The problem at this site is one of mixed chemistry. The target, a DUF6296 family protein from unclassified Streptomyces, presents a surface where greasy side chains sit among threonines, small alanines and a few acidic residues. A binder has to cover the greasy parts closely without stranding its own polar or charged groups against them. The binder here is a nanobody, a single antibody domain that reaches its target mainly through three loops, CDR1, CDR2 and CDR3. Structures and outcomes alike are computed, not measured: each verdict on binding comes from how a structure prediction model rated the interface.

Target sequence: MPRRYELVFPGGLEGGQDTVEVTVTGRTGPGGHPIYEDATGIVQAEISDRSEVRVLATGAGQDPAHGVTARPLAS

Starting design: EVQLAESGGGLVEPGGSLRLSCAASGRTSSINFMGWGRQAPGKQRELVATIDNDGKGRYVDSVKGRFTISRDNAKNTVYLQMNSLKPEDTAVYYCNAFYINEEGELALSWGQGTQVTVSS

Predicted structure:
């Protein structure tokens, strides 16, 4: 499993990636996959070994985001 | 969609202070949280500070105790008070918002950026 991912969000601005870098935490999510966090800890995601993304903590209690993808980053 | 407009950047001596502002417009009722990222030359953009709708701020370790994020809900505006500035804080600072788009997806929007330069 990659140590870091780039989460790609659906965004409004052309020409730029709406992305957030996340790093493995060593914890496991409710779906049994590793949890990743951004440097502030506000963006939390569970990422499968097939790079499937479930955004966990957003402060608003929403269903898992289905427009977010993950790209592994070289260490 | 959410639009963001930053202001307050500039040139300041080490140890100085700046206050950045970011005004949100558009579908502002769909915003989950707002924050600030920064991008120094040759580096990736990194999140620096975030604030949720309850006003709770979170920070990366490198700015804790020096930067304070706050919000004015009536104006849909967030502020970043930057104290004890260091040359390594030099970067373009971008406001961001995480919001729920019309498709029900968590989306991310960034502003155009404001330059902060900390130099003698």
């Amino acid at each position: 499993m990659p140590r870091r991912y780039e989460l790609v969000f659906p965004g409004g601005l052309e020409g730029g990636q709406d992305t957030v870098e996340v790093t493995v935490t060593g914890r496991t999510g409710p779906g049994g996959h590793p949890i990743y966090e951004d440097a502030t800890g506000i963006v939390q995601a569970e990422i499968s070994d097939r790079s499937e993304v479930r955004v966990l903590a957003t402060g608003a209690g929403q269903d898992p985001a289905h427009g977010v993808t993950a790209r592994p980053l070289a260490s | 969609e959410v639009q963001l407009a930053e202001s307050g950047g500039g040139l300041v001596e080490p140890g100085g202070s700046l206050r950045l502002s970011c005004a949100a417009s558009g579908r502002t009722s769909s915003i989950n949280f707002m924050g600030w990222g920064r991008q120094a030359p040759g580096k990736q953009r990194e999140l620096v500070a975030t604030i949720d709708n309850d006003g709770k701020g979170r920070y990366v370790d490198s700015v804790k105790g020096r930067f304070t994020i706050s919000r004015d809900n009536a104006k849909n505006t967030v502020y970043l008070q930057m104290n004890s500035l260091k040359p390594e804080d030099t970067a373009v600072y971008y406001c961001n918002a995480f919001y729920i788009n019309e498709e029900g997806e968590l989306a991310l929007s960034w502003g155009q950026g404001t330059q902060v330069t900390v130099s003698s």

Binder residues are numbered sequentially along the chain. In the starting design, CDR3 did much of the work. Its F98 lay against target F9, V20 and V43, L106 touched F9, and L108 covered F9, D18 and T19 while its backbone hydrogen-bonded with that of P10. From CDR1, F33 covered I42, V43 and T58, and N32 met A60. From CDR2, T50 sat on T40 and I42, and R58 on I42. This was the first working design, and every substitution below was made on the working design of the moment.

The first design combined T50→V in CDR2 with I100→L and L106→N in CDR3. It was predicted to bind worse, so the working design stood. L106 had rested on the target's F9, and I100 had only grazed Q62. The model gave no trustworthy placement for the new side chains; a plausible reason for the loss is that asparagine is too polar a partner for F9.

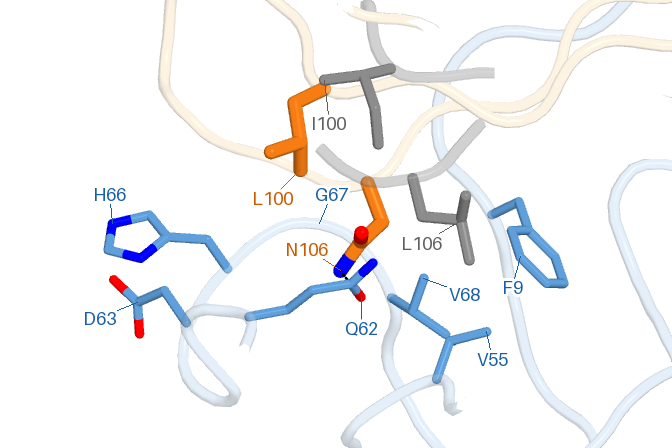
Close-up of L106→N and I100→L, old side chains gray and new ones orange, with target residues including F9, Q62 and H66 in blue. Dashes in these pictures mark polar contacts in a single prediction; a bond that most other predictions lack is treated as absent in the text.

Next came F33→L in CDR1 with L106→D and L108→F in CDR3. This design, too, was expected to bind worse and was set aside. The starting side chains had covered I42, V43 and T58 (F33), F9 (L106), and F9, D18 and T19 (L108). The variant's own pose was unreliable, but aspartate probably suited greasy F9 poorly because it carries a charge.

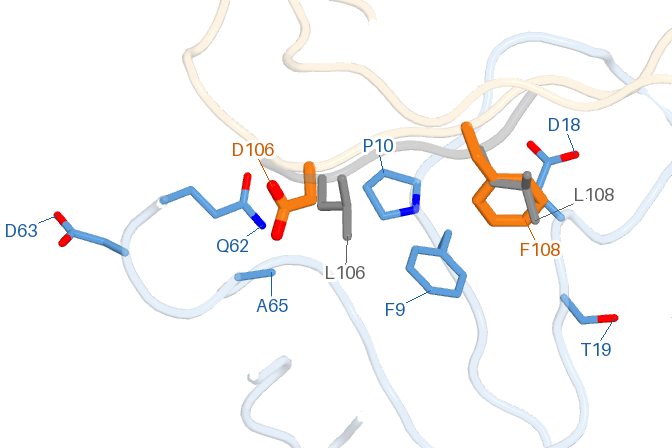
L108→F and L106→D laid onto the earlier design's pose, near target F9, D18 and T19.

A related design carried F33→I, L106→E and L108→F. The prediction was again worse binding, and nothing was carried forward. The same three contact areas were at stake, and again the new contacts could not be read with confidence. Glutamate is longer than aspartate but equally charged, which may be why it was no better a match for F9.

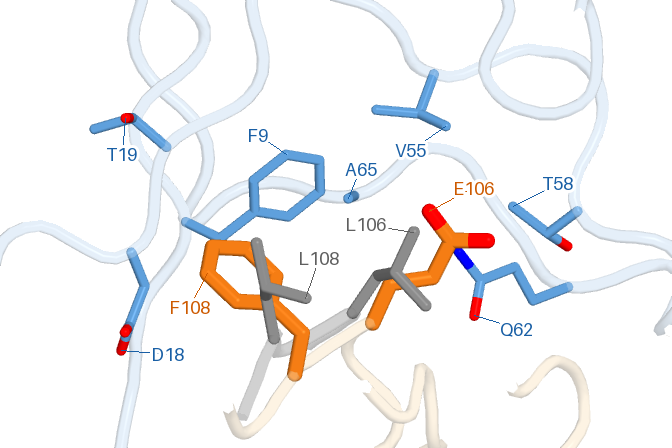
L108→F and L106→E laid onto the earlier design's pose, near target F9, D18 and V55.

The following design joined F33→Q in CDR1 to E103→S and L108→E in CDR3. It was modelled as a worse binder, and the working design was kept. E103 had made only marginal contact with H66, whereas F33 and L108 had covered much more. With no dependable pose, the cause stays open, though a negative charge at 108 would likely be unwelcome near the target's own acidic D18.

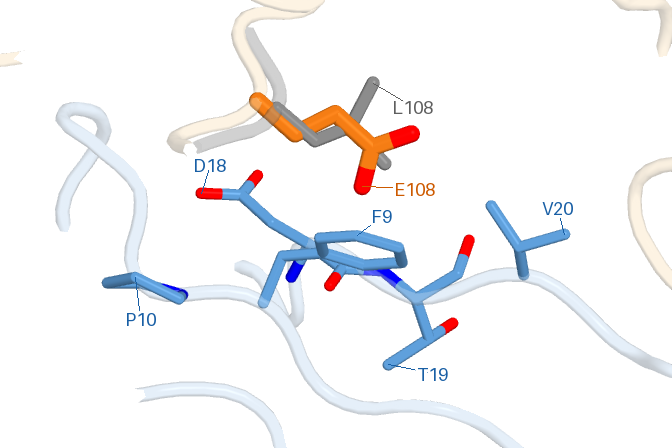
L108→E laid onto the earlier design's pose, near target F9, P10, D18, T19 and V20.

N32→L, T50→Q and F98→D were then tried together. Predicted binding was about the same, so the working design did not change. The predicted pose, however, did: the binder moved to another part of the target. There D98 formed a salt bridge with R54 and a hydrogen bond to H33, the side chain of Q50 hydrogen-bonded to the backbone of G31, and L32 lay on E52. The new charge pairing may have made up for the greasy contacts F98 gave up, but this says little about the original site.

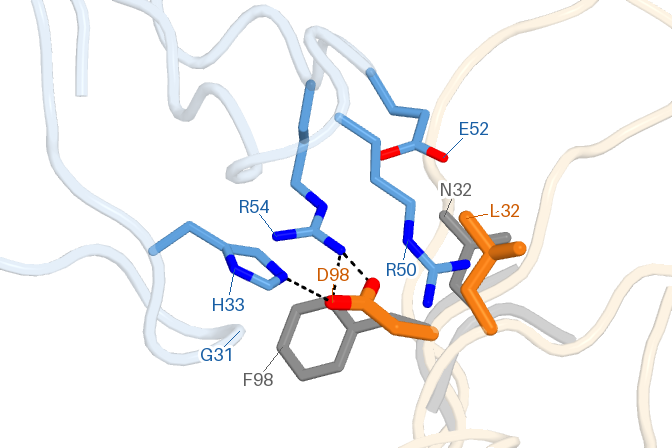
F98→D and N32→L in the new pose, with the old binder laid onto it, near target H33, E52 and R54.

Another design held N32→D, R58→Y and F98→Q. It was predicted to bind worse and was dropped. N32 had touched A60, R58 had lain along I42, and F98 had covered F9, V20 and V43. The replacements had no reliable placement. Glutamine is more polar than phenylalanine and lacks its ring, so it probably covered that greasy trio less well.

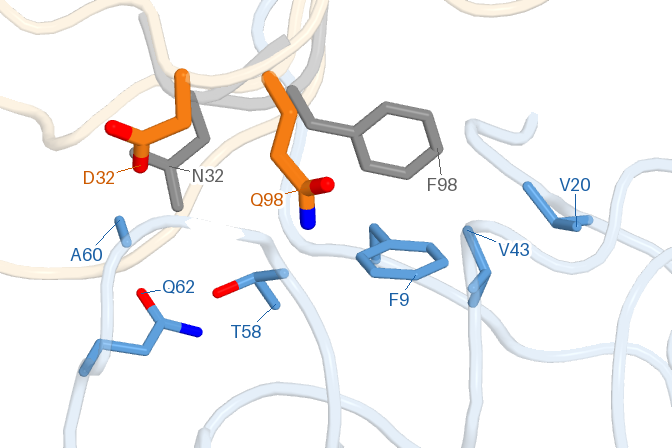
F98→Q and N32→D laid onto the earlier design's pose, near target F9, V20, V43 and A60.

R58→M, F98→M and L106→N formed the next set. The computed result was worse binding, and the working design remained. Methionine at 98 is greasy, but it has no aromatic ring, and asparagine once more placed a polar group where L106 had met F9. Either could have contributed; without a confident pose, the contacts cannot separate them.

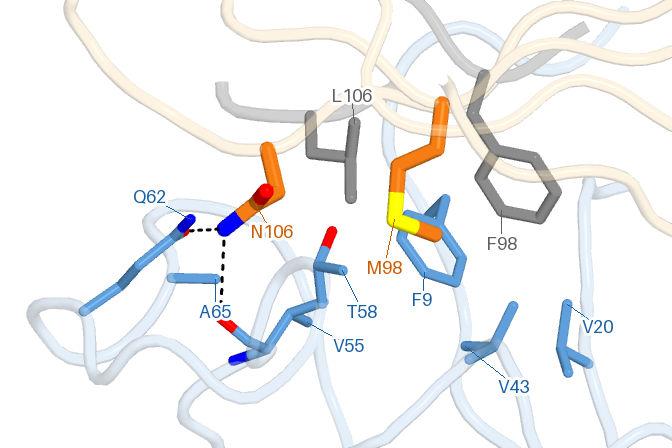
L106→N and F98→M, near target F9, V20, V43 and V55.

In the design after that, F33→R was combined with I100→L and A107→S. Worse binding was predicted, and none of the three was kept. F33 had rested on I42, V43 and T58, and A107 on P10. The new contacts were uncertain, but a positively charged arginine seems an unlikely replacement for a ring facing I42 and V43.

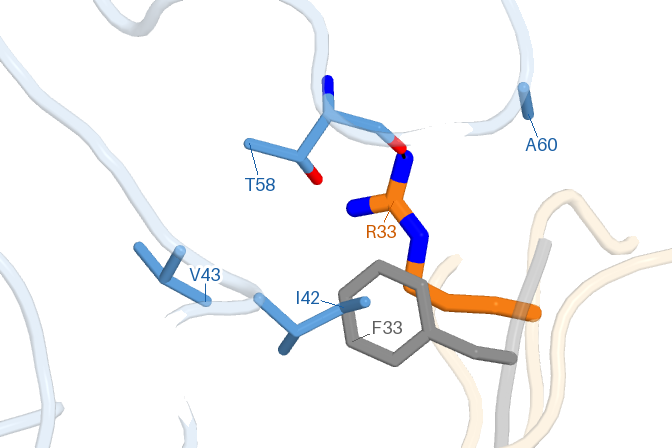
F33→R, near target I42, V43, T58 and A60.

N32→Q, I100→L and E105→Y came together in the following design. It was judged about equal to the working design in predicted binding, so it was not carried forward. Q32 and L100 made only slight contact, with T58 and A60 respectively. Y105 left P10, H66 and G67 for D63, while T50 gained a hydrogen bond to T40. The gains and losses may simply have balanced.

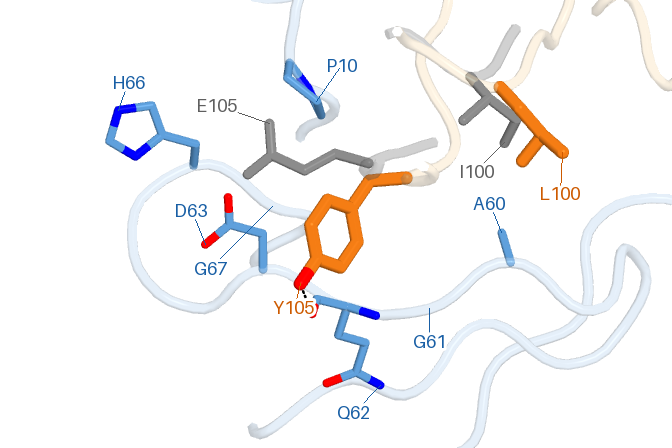
E105→Y and I100→L, near target P10, A60, D63 and H66.

A further design paired N32→L with E103→R and E105→Y. Predicted binding was again about the same, and the working design stayed in place. Here L32 kept the contact with A60, and Y105 kept those with P10, H66 and G67. R103 lost the glancing touch E103 had made on H66. So little changed in the contacts that a flat result is unsurprising.

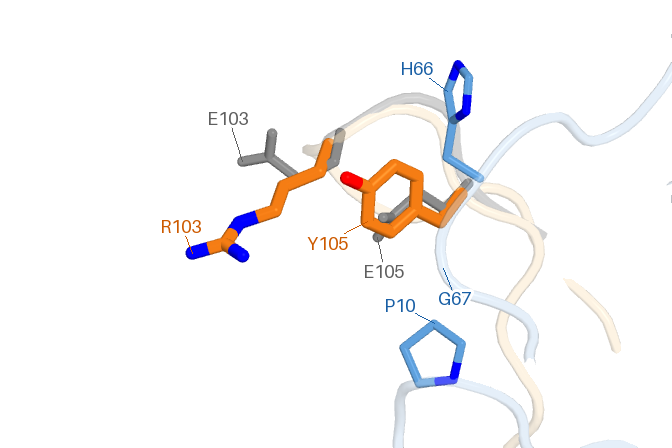
E105→Y and E103→R, near target P10, H66 and G67.

Next, N32→F in CDR1 was joined by G104→L and L106→I in CDR3. This design was predicted to bind better, and all three substitutions entered the working design. I106 still touched F9 but also reached V55, A65 and V68, and its backbone hydrogen-bonded with that of H66. F32 lay against T58, and L104 brushed A65 and H66. The backbone bond between L108 and P10 was lost. Isoleucine's branched, greasy shape probably suited this pocket, though the three changes were not tested apart.

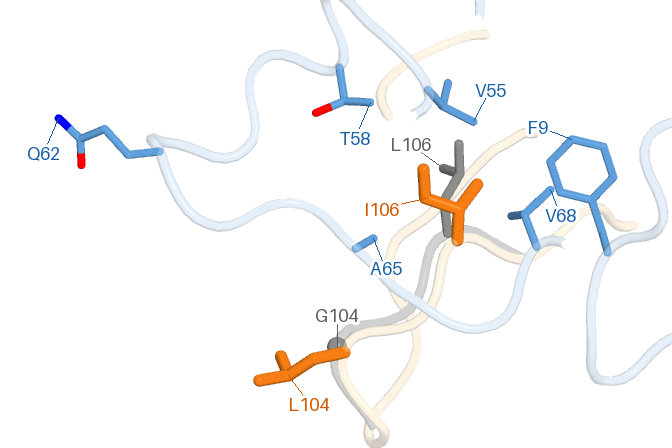
L106→I and G104→L, near target F9, V55, A65 and V68.

On this new working design, F33→L, I106→T and L108→Q were tried. Predicted binding was far worse, and the working design was retained. I106 had just gained its broad greasy contact, and L108 still covered F9 and D18. The variant's pose was not dependable, but threonine and glutamine are both more polar than what they replaced, a likely handicap beside F9.

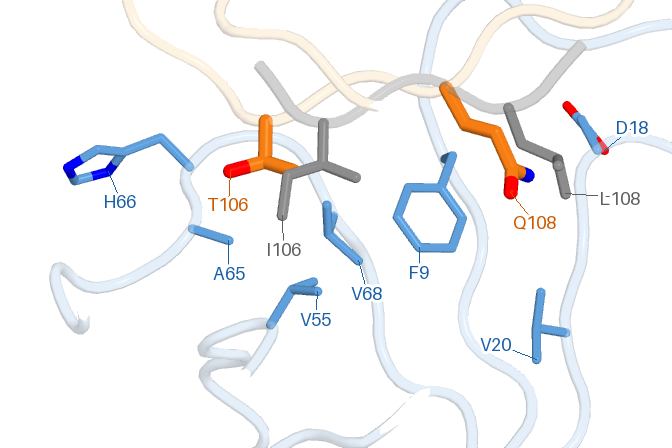
I106→T and L108→Q, near target F9, D18, V55 and V68.

F98→L, I106→V and L108→I made up another design, in which every replacement was greasy. It too was predicted to bind far worse and was discarded. With no confident contacts to compare, the reason is uncertain; perhaps shape and size matter here as well as greasiness, since leucine lacks phenylalanine's ring and valine is smaller than isoleucine.

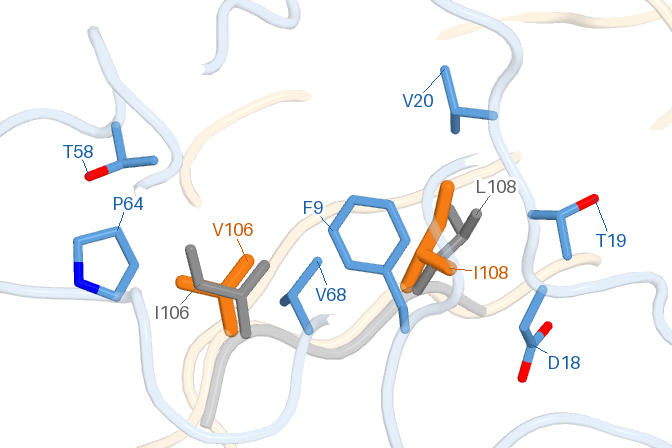
I106→V and L108→I, near target F9, D18, V20 and V68.

The following design brought F33→I together with two CDR2 substitutions, T50→L and R58→E. It was predicted to bind far better, and all three were carried forward. I33 held the contacts with I42 and V43, L50 lay on T40 and I42 in place of threonine's hydrogen bond to T40, and E58 stayed against T40 and I42. K56 also came to rest on I42, and the backbone of E103 hydrogen-bonded to H66, while L47 lost V20. Leucine's larger greasy surface may have helped over I42, but no one substitution can be credited.

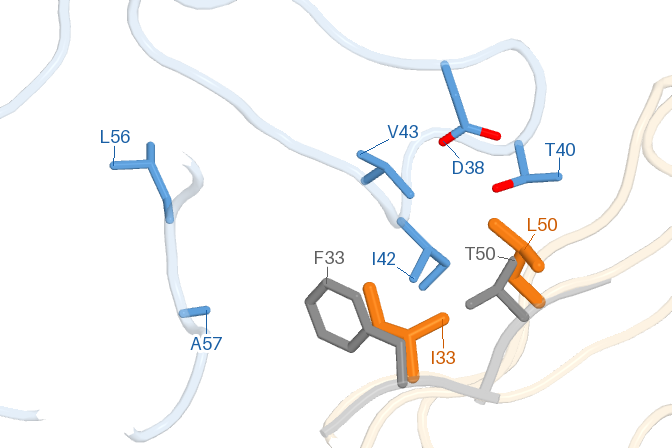
F33→I and T50→L, near target D38, T40, I42 and V43.

Y59→A in CDR2 was then combined with L104→G and A107→I in CDR3. Binding was predicted to be better, and the trio joined the working design. The return to glycine at 104 came with a backbone-to-backbone hydrogen bond with H66. I107 settled on P10, which A107 had hardly met, and L47 regained V20. A59 kept only a faint touch on T40. The larger greasy side chain at 107 probably covered P10 better, although its share of the gain is unknown.

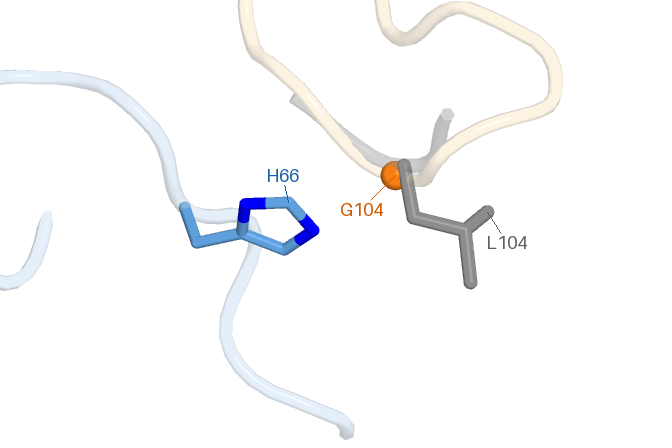
L104→G, near target H66.

F98→V, G104→R and I106→K followed. This design was predicted to bind far worse, and the working design held. V98 only skimmed F9 and lost V20 and V43. R104 formed a salt bridge with D63, and the side chain of K106 hydrogen-bonded to D63's backbone, yet residue 106 gave up A65, V68 and the backbone bond with H66. The new polar links apparently did not repay the lost greasy contact.

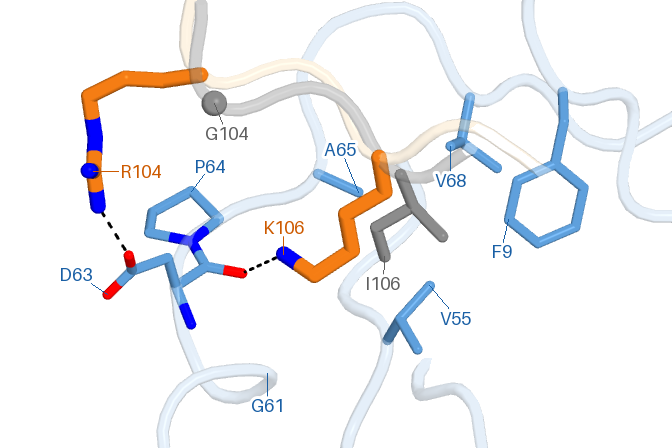
I106→K and G104→R, near target F9, V55, D63 and V68.

Another design contained F32→H, I51→Y and I100→Y. Its predicted binding was far worse, and it was rejected. H32 lost V55 and only brushed T58; Y100 gave up T58, A60 and A65 for a faint touch on A57; Y51 found no lasting partner. I33 also lost V43, and I106 lost V68 and its backbone bond with H66. Tyrosine is bulkier than isoleucine and may have disturbed the close fit around the small alanines.

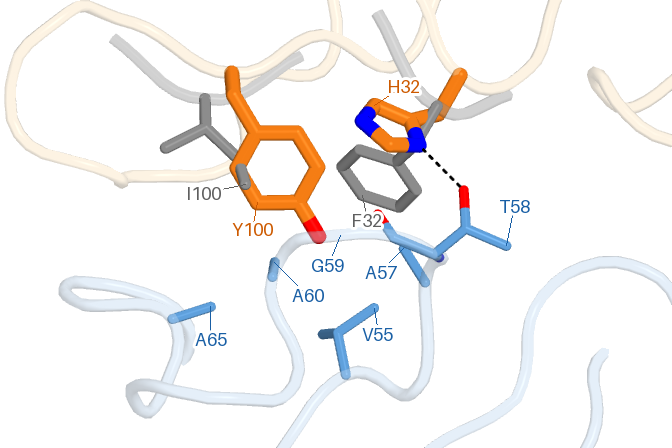
F32→H and I100→Y, near target V55, T58, A60 and A65.

G57→S, I100→L and I106→N were also tried as a set. The design was predicted to bind far worse and was not adopted. S57 touched I42 as lightly as G57 had. L100 lost its hold on T58, A60 and A65. N106 kept F9, V55, V68 and the backbone bond with H66, but not A65. Asparagine's polar group was probably a poor match for those greasy neighbors even where contact survived.

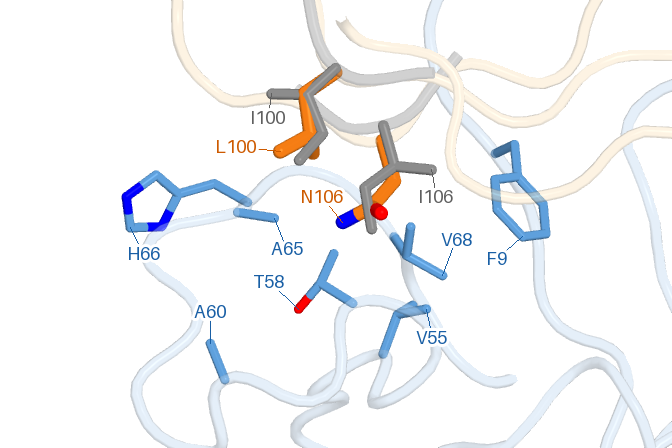
I106→N and I100→L, near target F9, V55, A60 and A65.

The best design overall was therefore the one that introduced A59, G104 and I107, on top of F32, I33, L50, E58 and I106. It was predicted, with a confident interface, to bind far better than the starting design.

Final design: EVQLAESGGGLVEPGGSLRLSCAASGRTSSIFIMGWGRQAPGKQRELVALIDNDGKGEAVDSVKGRFTISRDNAKNTVYLQMNSLKPEDTAVYYCNAFYINEEGEIILSWGQGTQVTVSS

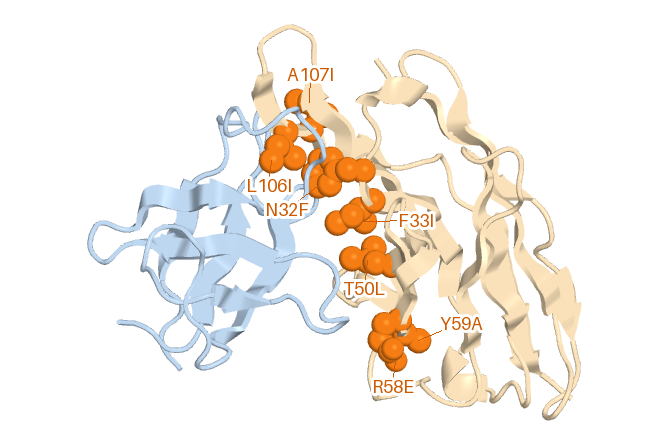
The whole final complex, target pale blue and binder pale orange, with the side chains that differ from the start as orange spheres.

What, then, does this target want from a binder? At 106, the predictions favor isoleucine, set among F9, V55, A65 and V68; every design with a polar or charged residue there fared worse, as did the one with valine, though always alongside other changes. At 98, they favor phenylalanine over F9, V20 and V43: no replacement improved the outcome, and the aspartate design held level only by moving elsewhere. Leucine at 108 is likewise favored, since all designs that altered it lost ground.

Around I42, the favored pattern is greasy side chains at 33 and 50. Isoleucine at 33 and leucine at 50 arrived together in a strong design, yet isoleucine at 33 had also appeared in a losing one, so context matters. Glutamate at 58 came with that same gain, and its own part is unproven. At 32, phenylalanine against V55 and T58 looks best, while at 100 isoleucine is worth keeping, as neither leucine nor tyrosine brought a gain. Near H66 and P10, the predictions favor glycine at 104 and isoleucine at 107, while 105 appears tolerant, with tyrosine twice leaving the outcome level.

What to avoid is mainly charge or polarity facing the greasy cluster around F9, and the exchange of well-fitted greasy contacts for a new salt bridge at the edge. Because the substitutions were tested in groups, these are preferences to test one at a time, and only experiment can show whether any of these designs binds.